Swapping residues in a minibinder against an actinomycete carrier domain

The target was a carrier domain-containing protein from Actinomycetes, possibly just one domain of it: MAEPTFTMMDLMEILVAKVGLPRDAVTEDEGATLADVDLDSLALLQLTAEVADRYGVDIGDGRTDATFGELLGLVNEGLSEHAR

The starting design was a minibinder of 94 residues: SLSYEELEELVEELMEIVRRFAETGEMSDEDYERIIELIDELLASPKIRKAYKKLLAALKKYVEEKMKTGKLDAKRVLGVAETILRVIKKDDEQ

A model of the two together, with the target as the first chain:
Amino acid sequence: MAEPTFTMMDLMEILVAKVGLPRDAVTEDEGATLADVDLDSLALLQLTAEVADRYGVDIGDGRTDATFGELLGLVNEGLSEHAR
Amino acid sequence: SLSYEELEELVEELMEIVRRFAETGEMSDEDYERIIELIDELLASPKIRKAYKKLLAALKKYVEEKMKTGKLDAKRVLGVAETILRVIKKDDEQ
């Protein structure tokens, strides 16, 4: 029940571990975007693939202008709507 | 058409070229051309699911752009390649 919550910490760890975000660019700002931390559409596709692999959630193609808060919302919506 | 093992070998060759670039800082025109060929062979395979073909197509554009500017980040390419290899191995096991 509490397990499906996807947080900014989870998002930042994926970006650091799999996408190449420098640890000093890690942020708590949910209003920031991938572009704000110098990442691009390839980074979005890497994140999408990792979320699908880890959680079975398809957040779609997404938009590169989505904020981190919007991305969190998509993942958490998918977790709550799909099999538990 | 290529077997799953042959697809794995393509991804492993891609990774080897990129690791060598990461270690030496040098990529020949032949290596660049080989990377593009490897990605295109993966894109042509019916065994690679459409979602991962989108990722491969984006990787190809990334490599092409960054090689023109000399700013290719080996870690980014390796991360994508590792994801593709994992997916191929999972599909082979089923």

The site on the target was mostly helical, with nonpolar L42, L45 and A49 lying beside polar Q46 and among acidic D40, E50, D53 and D61. From the binder's third helix, L55 rested against target L45 and Q46, Y62 covered L42, and K54 formed a salt bridge with D61. From its fourth helix, R76 paired with target D40, touched V19 and L42, and hydrogen-bonded to Q46 and the backbone of V19. Further along, binder V80 met target Q46, R86 paired with E50 and D53, and K90 also reached D53.

All structures and all effects of sequence changes described here were computed, not measured. Each round made its swaps on the best design so far, called the reference.

Round 1 combined Y62M and R76I and gave a predicted loss. The variant could not be placed reliably on the target, so its contacts were unknown. Isoleucine can supply neither arginine's charge for target D40 nor its hydrogen bonds, a plausible cost, although removing the aromatic ring from target L42 may also have mattered.

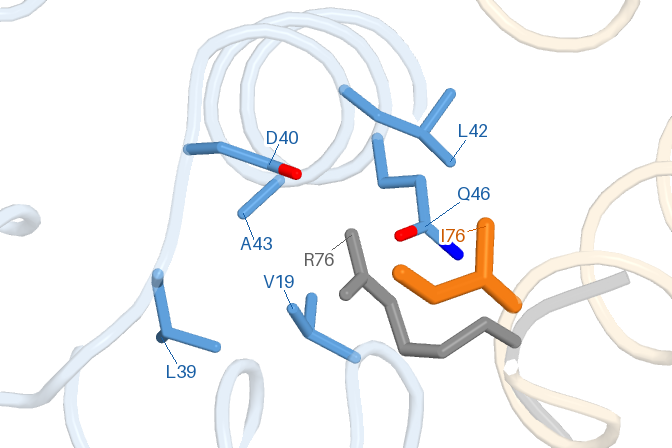
R76I laid onto the earlier pose near target V19, D40, L42 and Q46, with the old side chain gray, the new one orange and target residues blue. Dashes in these pictures mark polar contacts in a single prediction; the text follows the consensus of the predictions, so the two can differ.

In round 2, K54V and L59F were expected to hurt. No dependable binding geometry emerged. Valine could not have kept the salt bridge to target D61, and phenylalanine added bulk on the third helix where leucine had only grazed target L42.

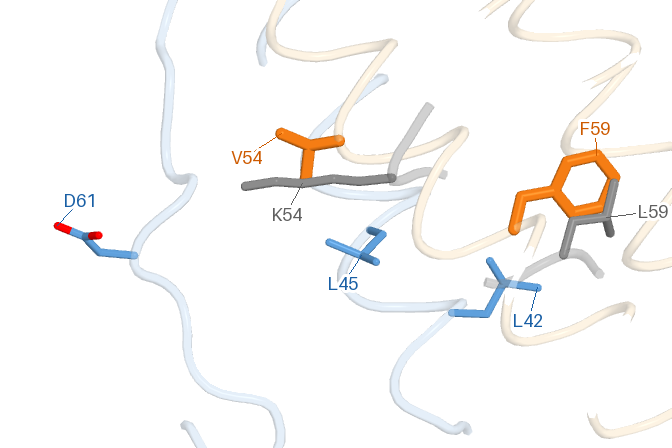
K54V and L59F beside target L42, L45 and D61.

Round 3 tried L59I with R86Y, for a predicted loss. The binder's placement was uncertain. Its R86 had sat near the like charge of target K18, but had also paired with E50 and D53, so a neutral tyrosine may have given up more attraction than it relieved repulsion.

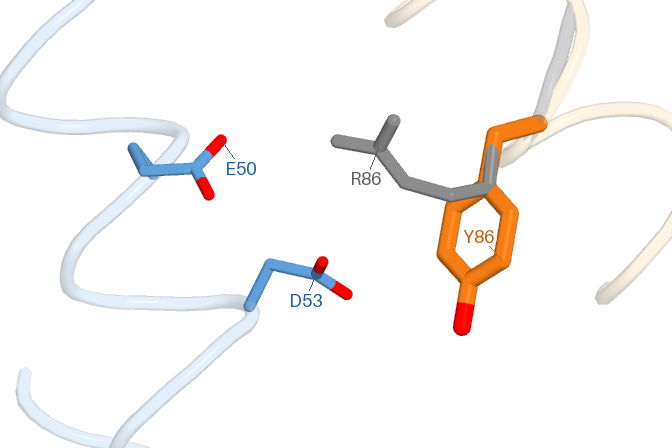
R86Y laid onto the earlier pose, with target E50 and D53.

L59F and K90Y, in round 4, also came out as a predicted loss, with no trustworthy pose. Tyrosine removed the charge that had paired with target D53. Since L59F never appeared alone, its share of the cost could not be separated out.

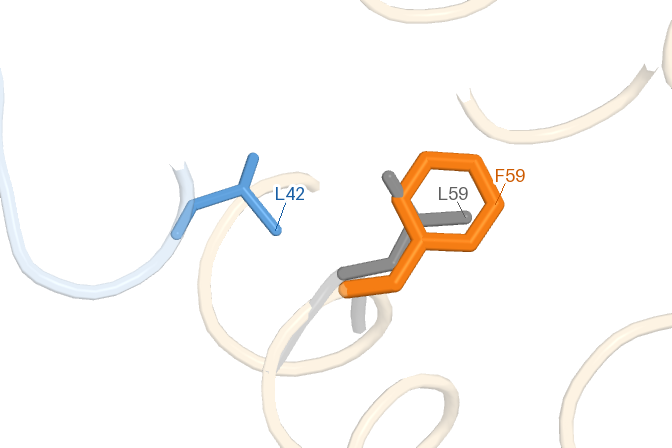
L59F laid onto the earlier pose, next to target L42.

Round 5 made Y62R and K90R, and the prediction was essentially unchanged. Binder R62 still lay against target L42 and added a salt bridge to D40, while R90 kept the pairing with D53. Elsewhere, binder Y52 picked up contacts with target A49 and D53, and R76 lost its hydrogen bond to Q46. New contacts need not add up to a better design, and the starting sequence remained the reference.

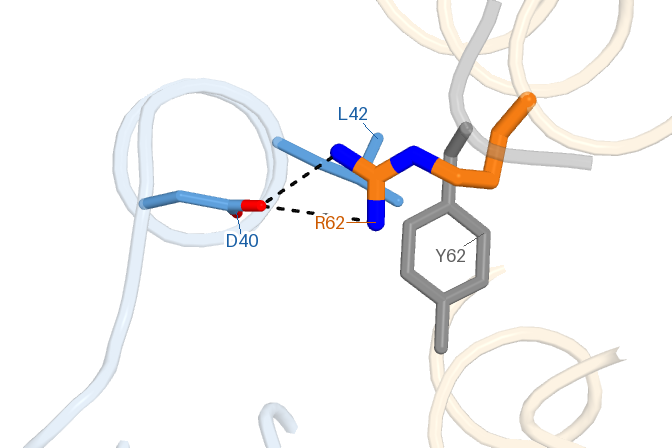
Y62R with target D40 and L42.

The swaps of round 6, L59V and Y62E, were expected to hurt. The complex was too uncertain to read contacts from. Still, arginine at binder position 62 had reached target D40, so a glutamate there may have been repelled by that same acid.

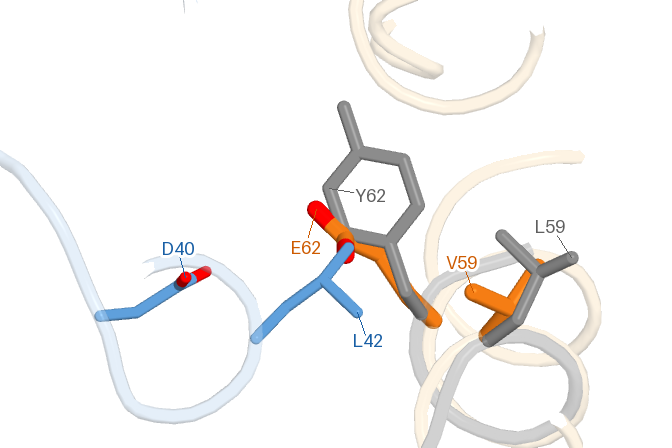
Y62E and L59V laid onto the earlier pose, near target D40 and L42.

Round 7 brought A51I and A58G, both on the third helix, and a large predicted gain. Binder A51 had made no lasting contact, whereas isoleucine nestled against target T48, A52 and D58. Position 58 of the binder only brushed target L42 and L45 before and after, and binder V87 gained contact with D53. The larger nonpolar side chain at 51 was the likelier explanation, though neither swap was tested alone. Both were carried forward in the new reference.

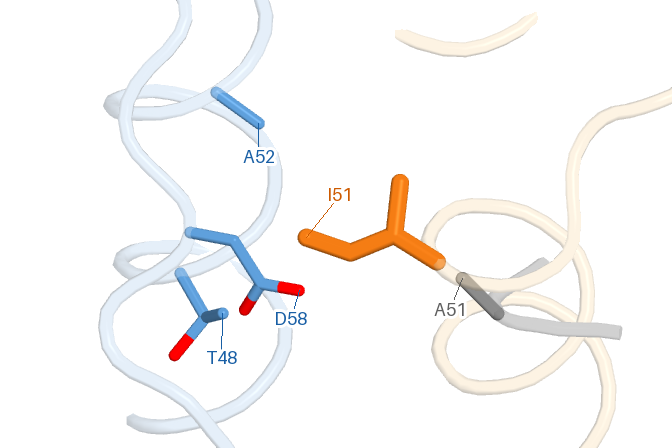
A51I with target T48, A52 and D58.

In round 8, R76L and T83S produced a large predicted loss. Leucine touched target L42 but offered nothing in place of arginine's polar links to D40, Q46 and the V19 backbone. On the same helix, serine did not keep threonine's hydrogen bond to target E50. Binder R86 and V87 also let go of D53, suggesting that the disturbance spread along the helix.

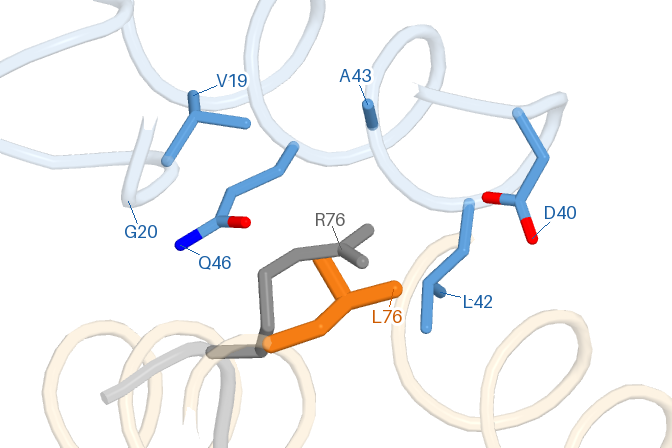
R76L among target V19, D40, L42 and Q46.

Round 9 paired Y52R with Y62F and was expected to hurt considerably. In the reference, Y52 on the third helix lay over target A49 and hydrogen-bonded to the backbone of D53. Arginine traded these for a salt bridge to D53, and binder V87 lost its contact there. Because F62 still covered target L42, suspicion fell more on position 52, where shape may have counted for more than complementary charge.

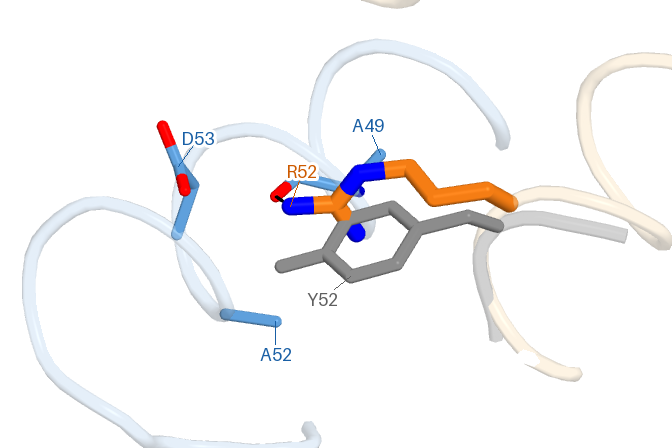
Y52R near target A49, A52 and D53.

Y52W and K90Q gave a predicted loss in round 10. Tryptophan leaned on target A49 and D53 without tyrosine's backbone hydrogen bond, and glutamine lost lysine's hold on D53. Binder I51 also slipped away from target T48 and D58, perhaps displaced by its bulkier neighbour.

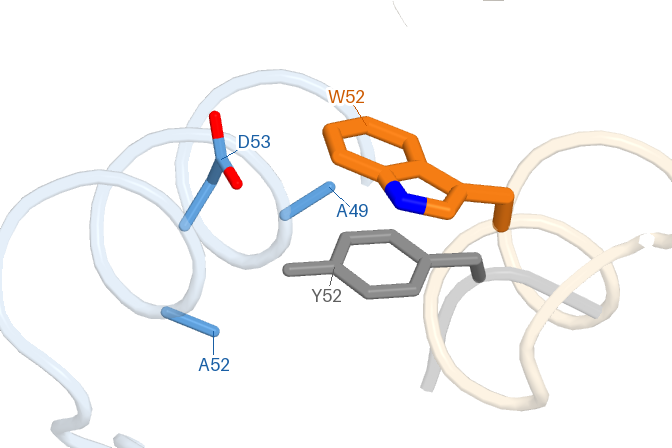
Y52W near target A49, A52 and D53.

Round 11 introduced Y52H and R76Q, and the predicted loss was large. Histidine scarcely reached target A49. Glutamine hydrogen-bonded to D40 and touched L42, but lacked the salt bridge and the links to V19 and Q46. Both replacements were shorter, and reduced reach may have cost the design at both places.

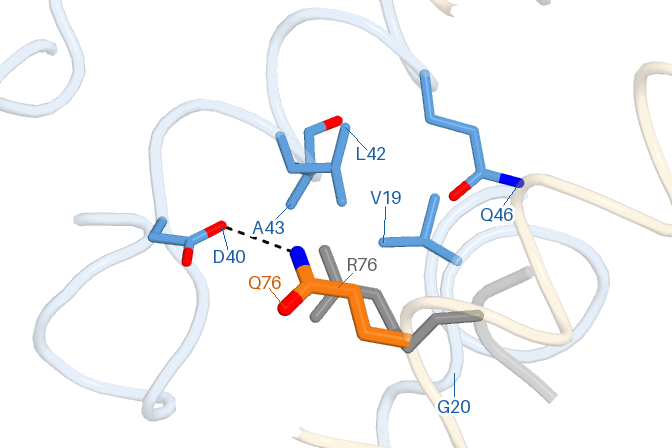
R76Q among target V19, D40, L42 and Q46.

A large predicted loss also followed Y52A and R76K in round 12. Alanine made no stable contact, and lysine, despite its positive charge, met target L42 without pairing with D40. The whole binder shifted. Charge alone may not have been enough at 76, but the simultaneous removal of the tyrosine ring left that open.

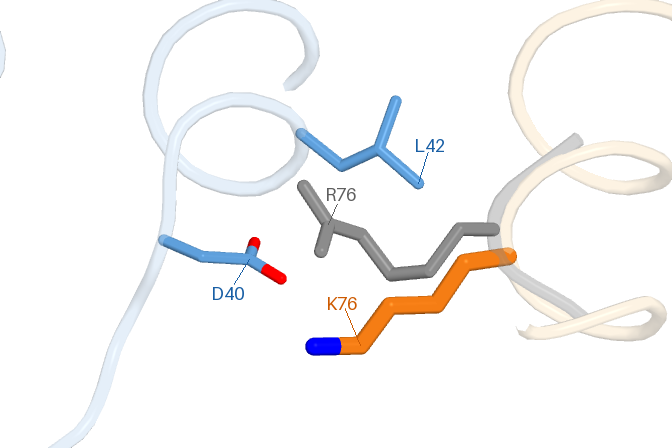
R76K with target D40 and L42, the old binder laid onto the new pose.

Round 13, with K54M and K75Q, was predicted to be about neutral. Methionine exchanged the salt bridge to target D61 for nonpolar contact with L45, while glutamine, on the fourth helix, gave up a contact with target G20. Neither lysine appeared essential, but the swaps were not kept.

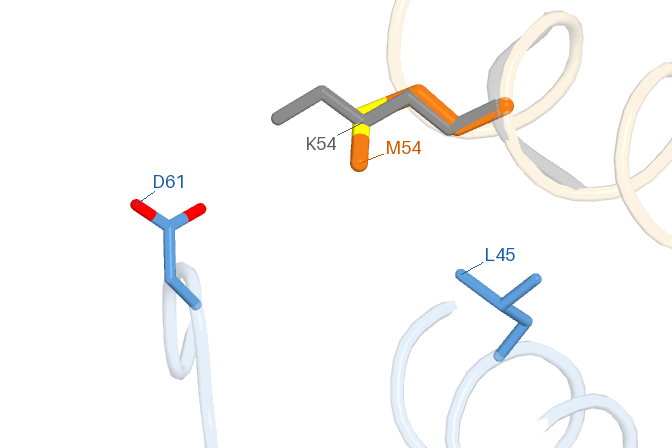
K54M with target L45 and D61.

In round 14, L55W and Y62L were expected to hurt badly, and the variant found no convincing position on the target. Binder L55 had fitted among target L45, Q46 and A49, where tryptophan was probably too big. Leucine at 62 may also have covered target L42 less well than tyrosine.

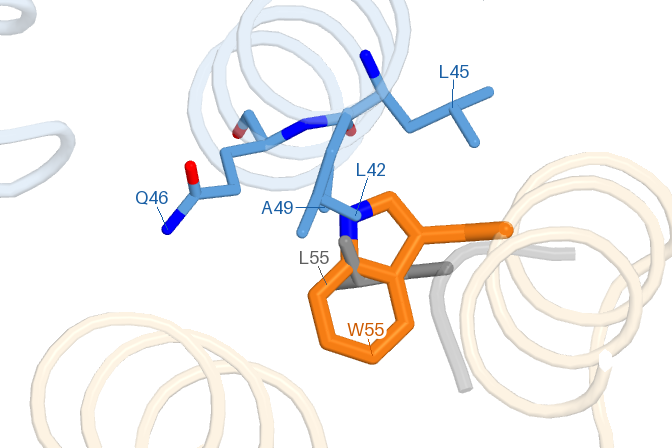
L55W among target L42, L45, Q46 and A49.

Round 15 made D73N, in a loop, and G79D, on the fourth helix, which together were expected to help. Position 73 had no consistent target contact in either form, and 79 only skimmed target K18 and Q46. Binder R76 even lost its hydrogen bond to the V19 backbone, as did T83 its bond to E50. Aspartate might have been attracted to target K18, but the contacts did not explain the gain. Both swaps joined the reference.

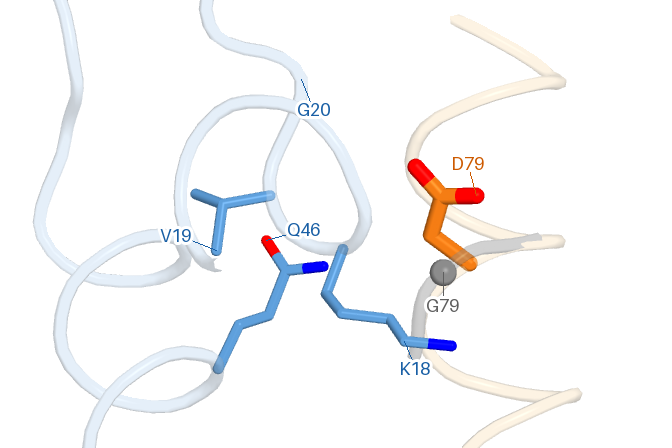
G79D near target K18, V19, G20 and Q46.

V11A and R76E, in round 16, led to a large predicted loss. Position 11, on the binder's first helix, did not engage the target. Glutamate at 76 kept contact with target L42 but set a negative charge beside D40, where the salt bridge had been. The binder shifted, and its Y52 left target A49. Repulsion was the likely cause, although V11A could have affected the binder's own fold.

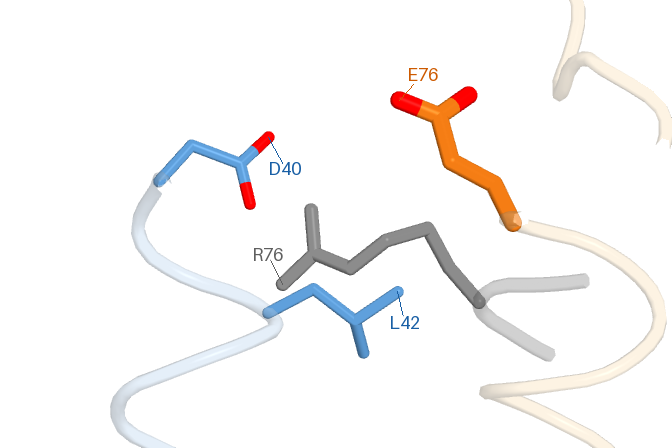
R76E with target D40 and L42, the old binder laid onto the new pose.

Round 17 combined I51M and Y52D, for a large predicted loss. Methionine kept isoleucine's contacts with target T48, A52 and D58. Aspartate, however, hardly met A49 and lost the bond to the D53 backbone, while binder V87 also parted from D53. This pointed to position 52, where a short acid seemed a poor substitute for a ring beside an acidic patch.

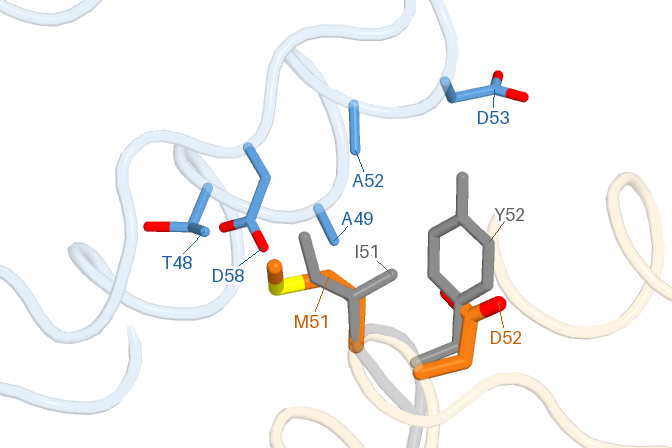
I51M and Y52D with target T48, A49, A52, D53 and D58.

In round 18, I51G and R76H were expected to hurt greatly. No reliable arrangement of the complex was found. Glycine had no side chain to set against target T48 and A52, and histidine, shorter than arginine and mostly uncharged, was unlikely to preserve the salt bridge to D40.

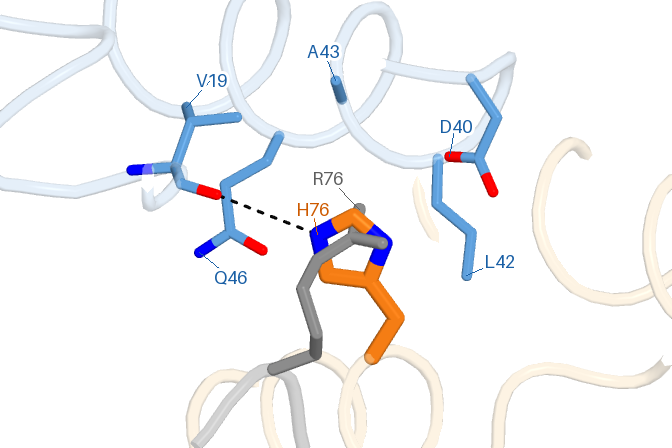
R76H among target V19, D40, L42 and Q46.

The best design was the reference from round 15, carrying A51I, A58G, D73N and G79D, with a confidently modelled interface and a large predicted gain over the start: SLSYEELEELVEELMEIVRRFAETGEMSDEDYERIIELIDELLASPKIRKIYKKLLAGLKKYVEEKMKTGKLNAKRVLDVAETILRVIKKDDEQ

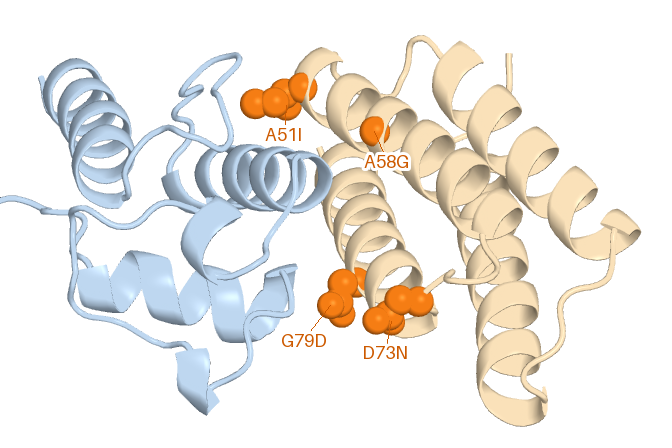
The whole final complex, with the target pale blue, the binder pale orange and side chains that differ from the start as orange spheres.

Because the swaps came in pairs, the lessons for single positions remained inferences. On the binder's third helix, the predictions favored a sizeable nonpolar residue at 51 against target T48, A52 and D58, tyrosine at 52 for A49 and the D53 backbone, and a leucine-sized residue at 55 against L45 and Q46. Position 62 suited a side chain able to cover target L42, with arginine tolerated in place of tyrosine, and 54 accepted lysine or methionine.

On the fourth helix, the predictions favored arginine at 76 to engage target D40, L42 and Q46, since every variant that replaced it fared worse. The best design also held valines at 80 and 87 against the target, and positive side chains at 86 and 90 facing the E50 and D53 patch. The changes to avoid were acids at binder positions 52, 62 and 76, extra bulk at 55, and the removal of the tyrosine at 52 or of the positive charges that met target D40 and D53.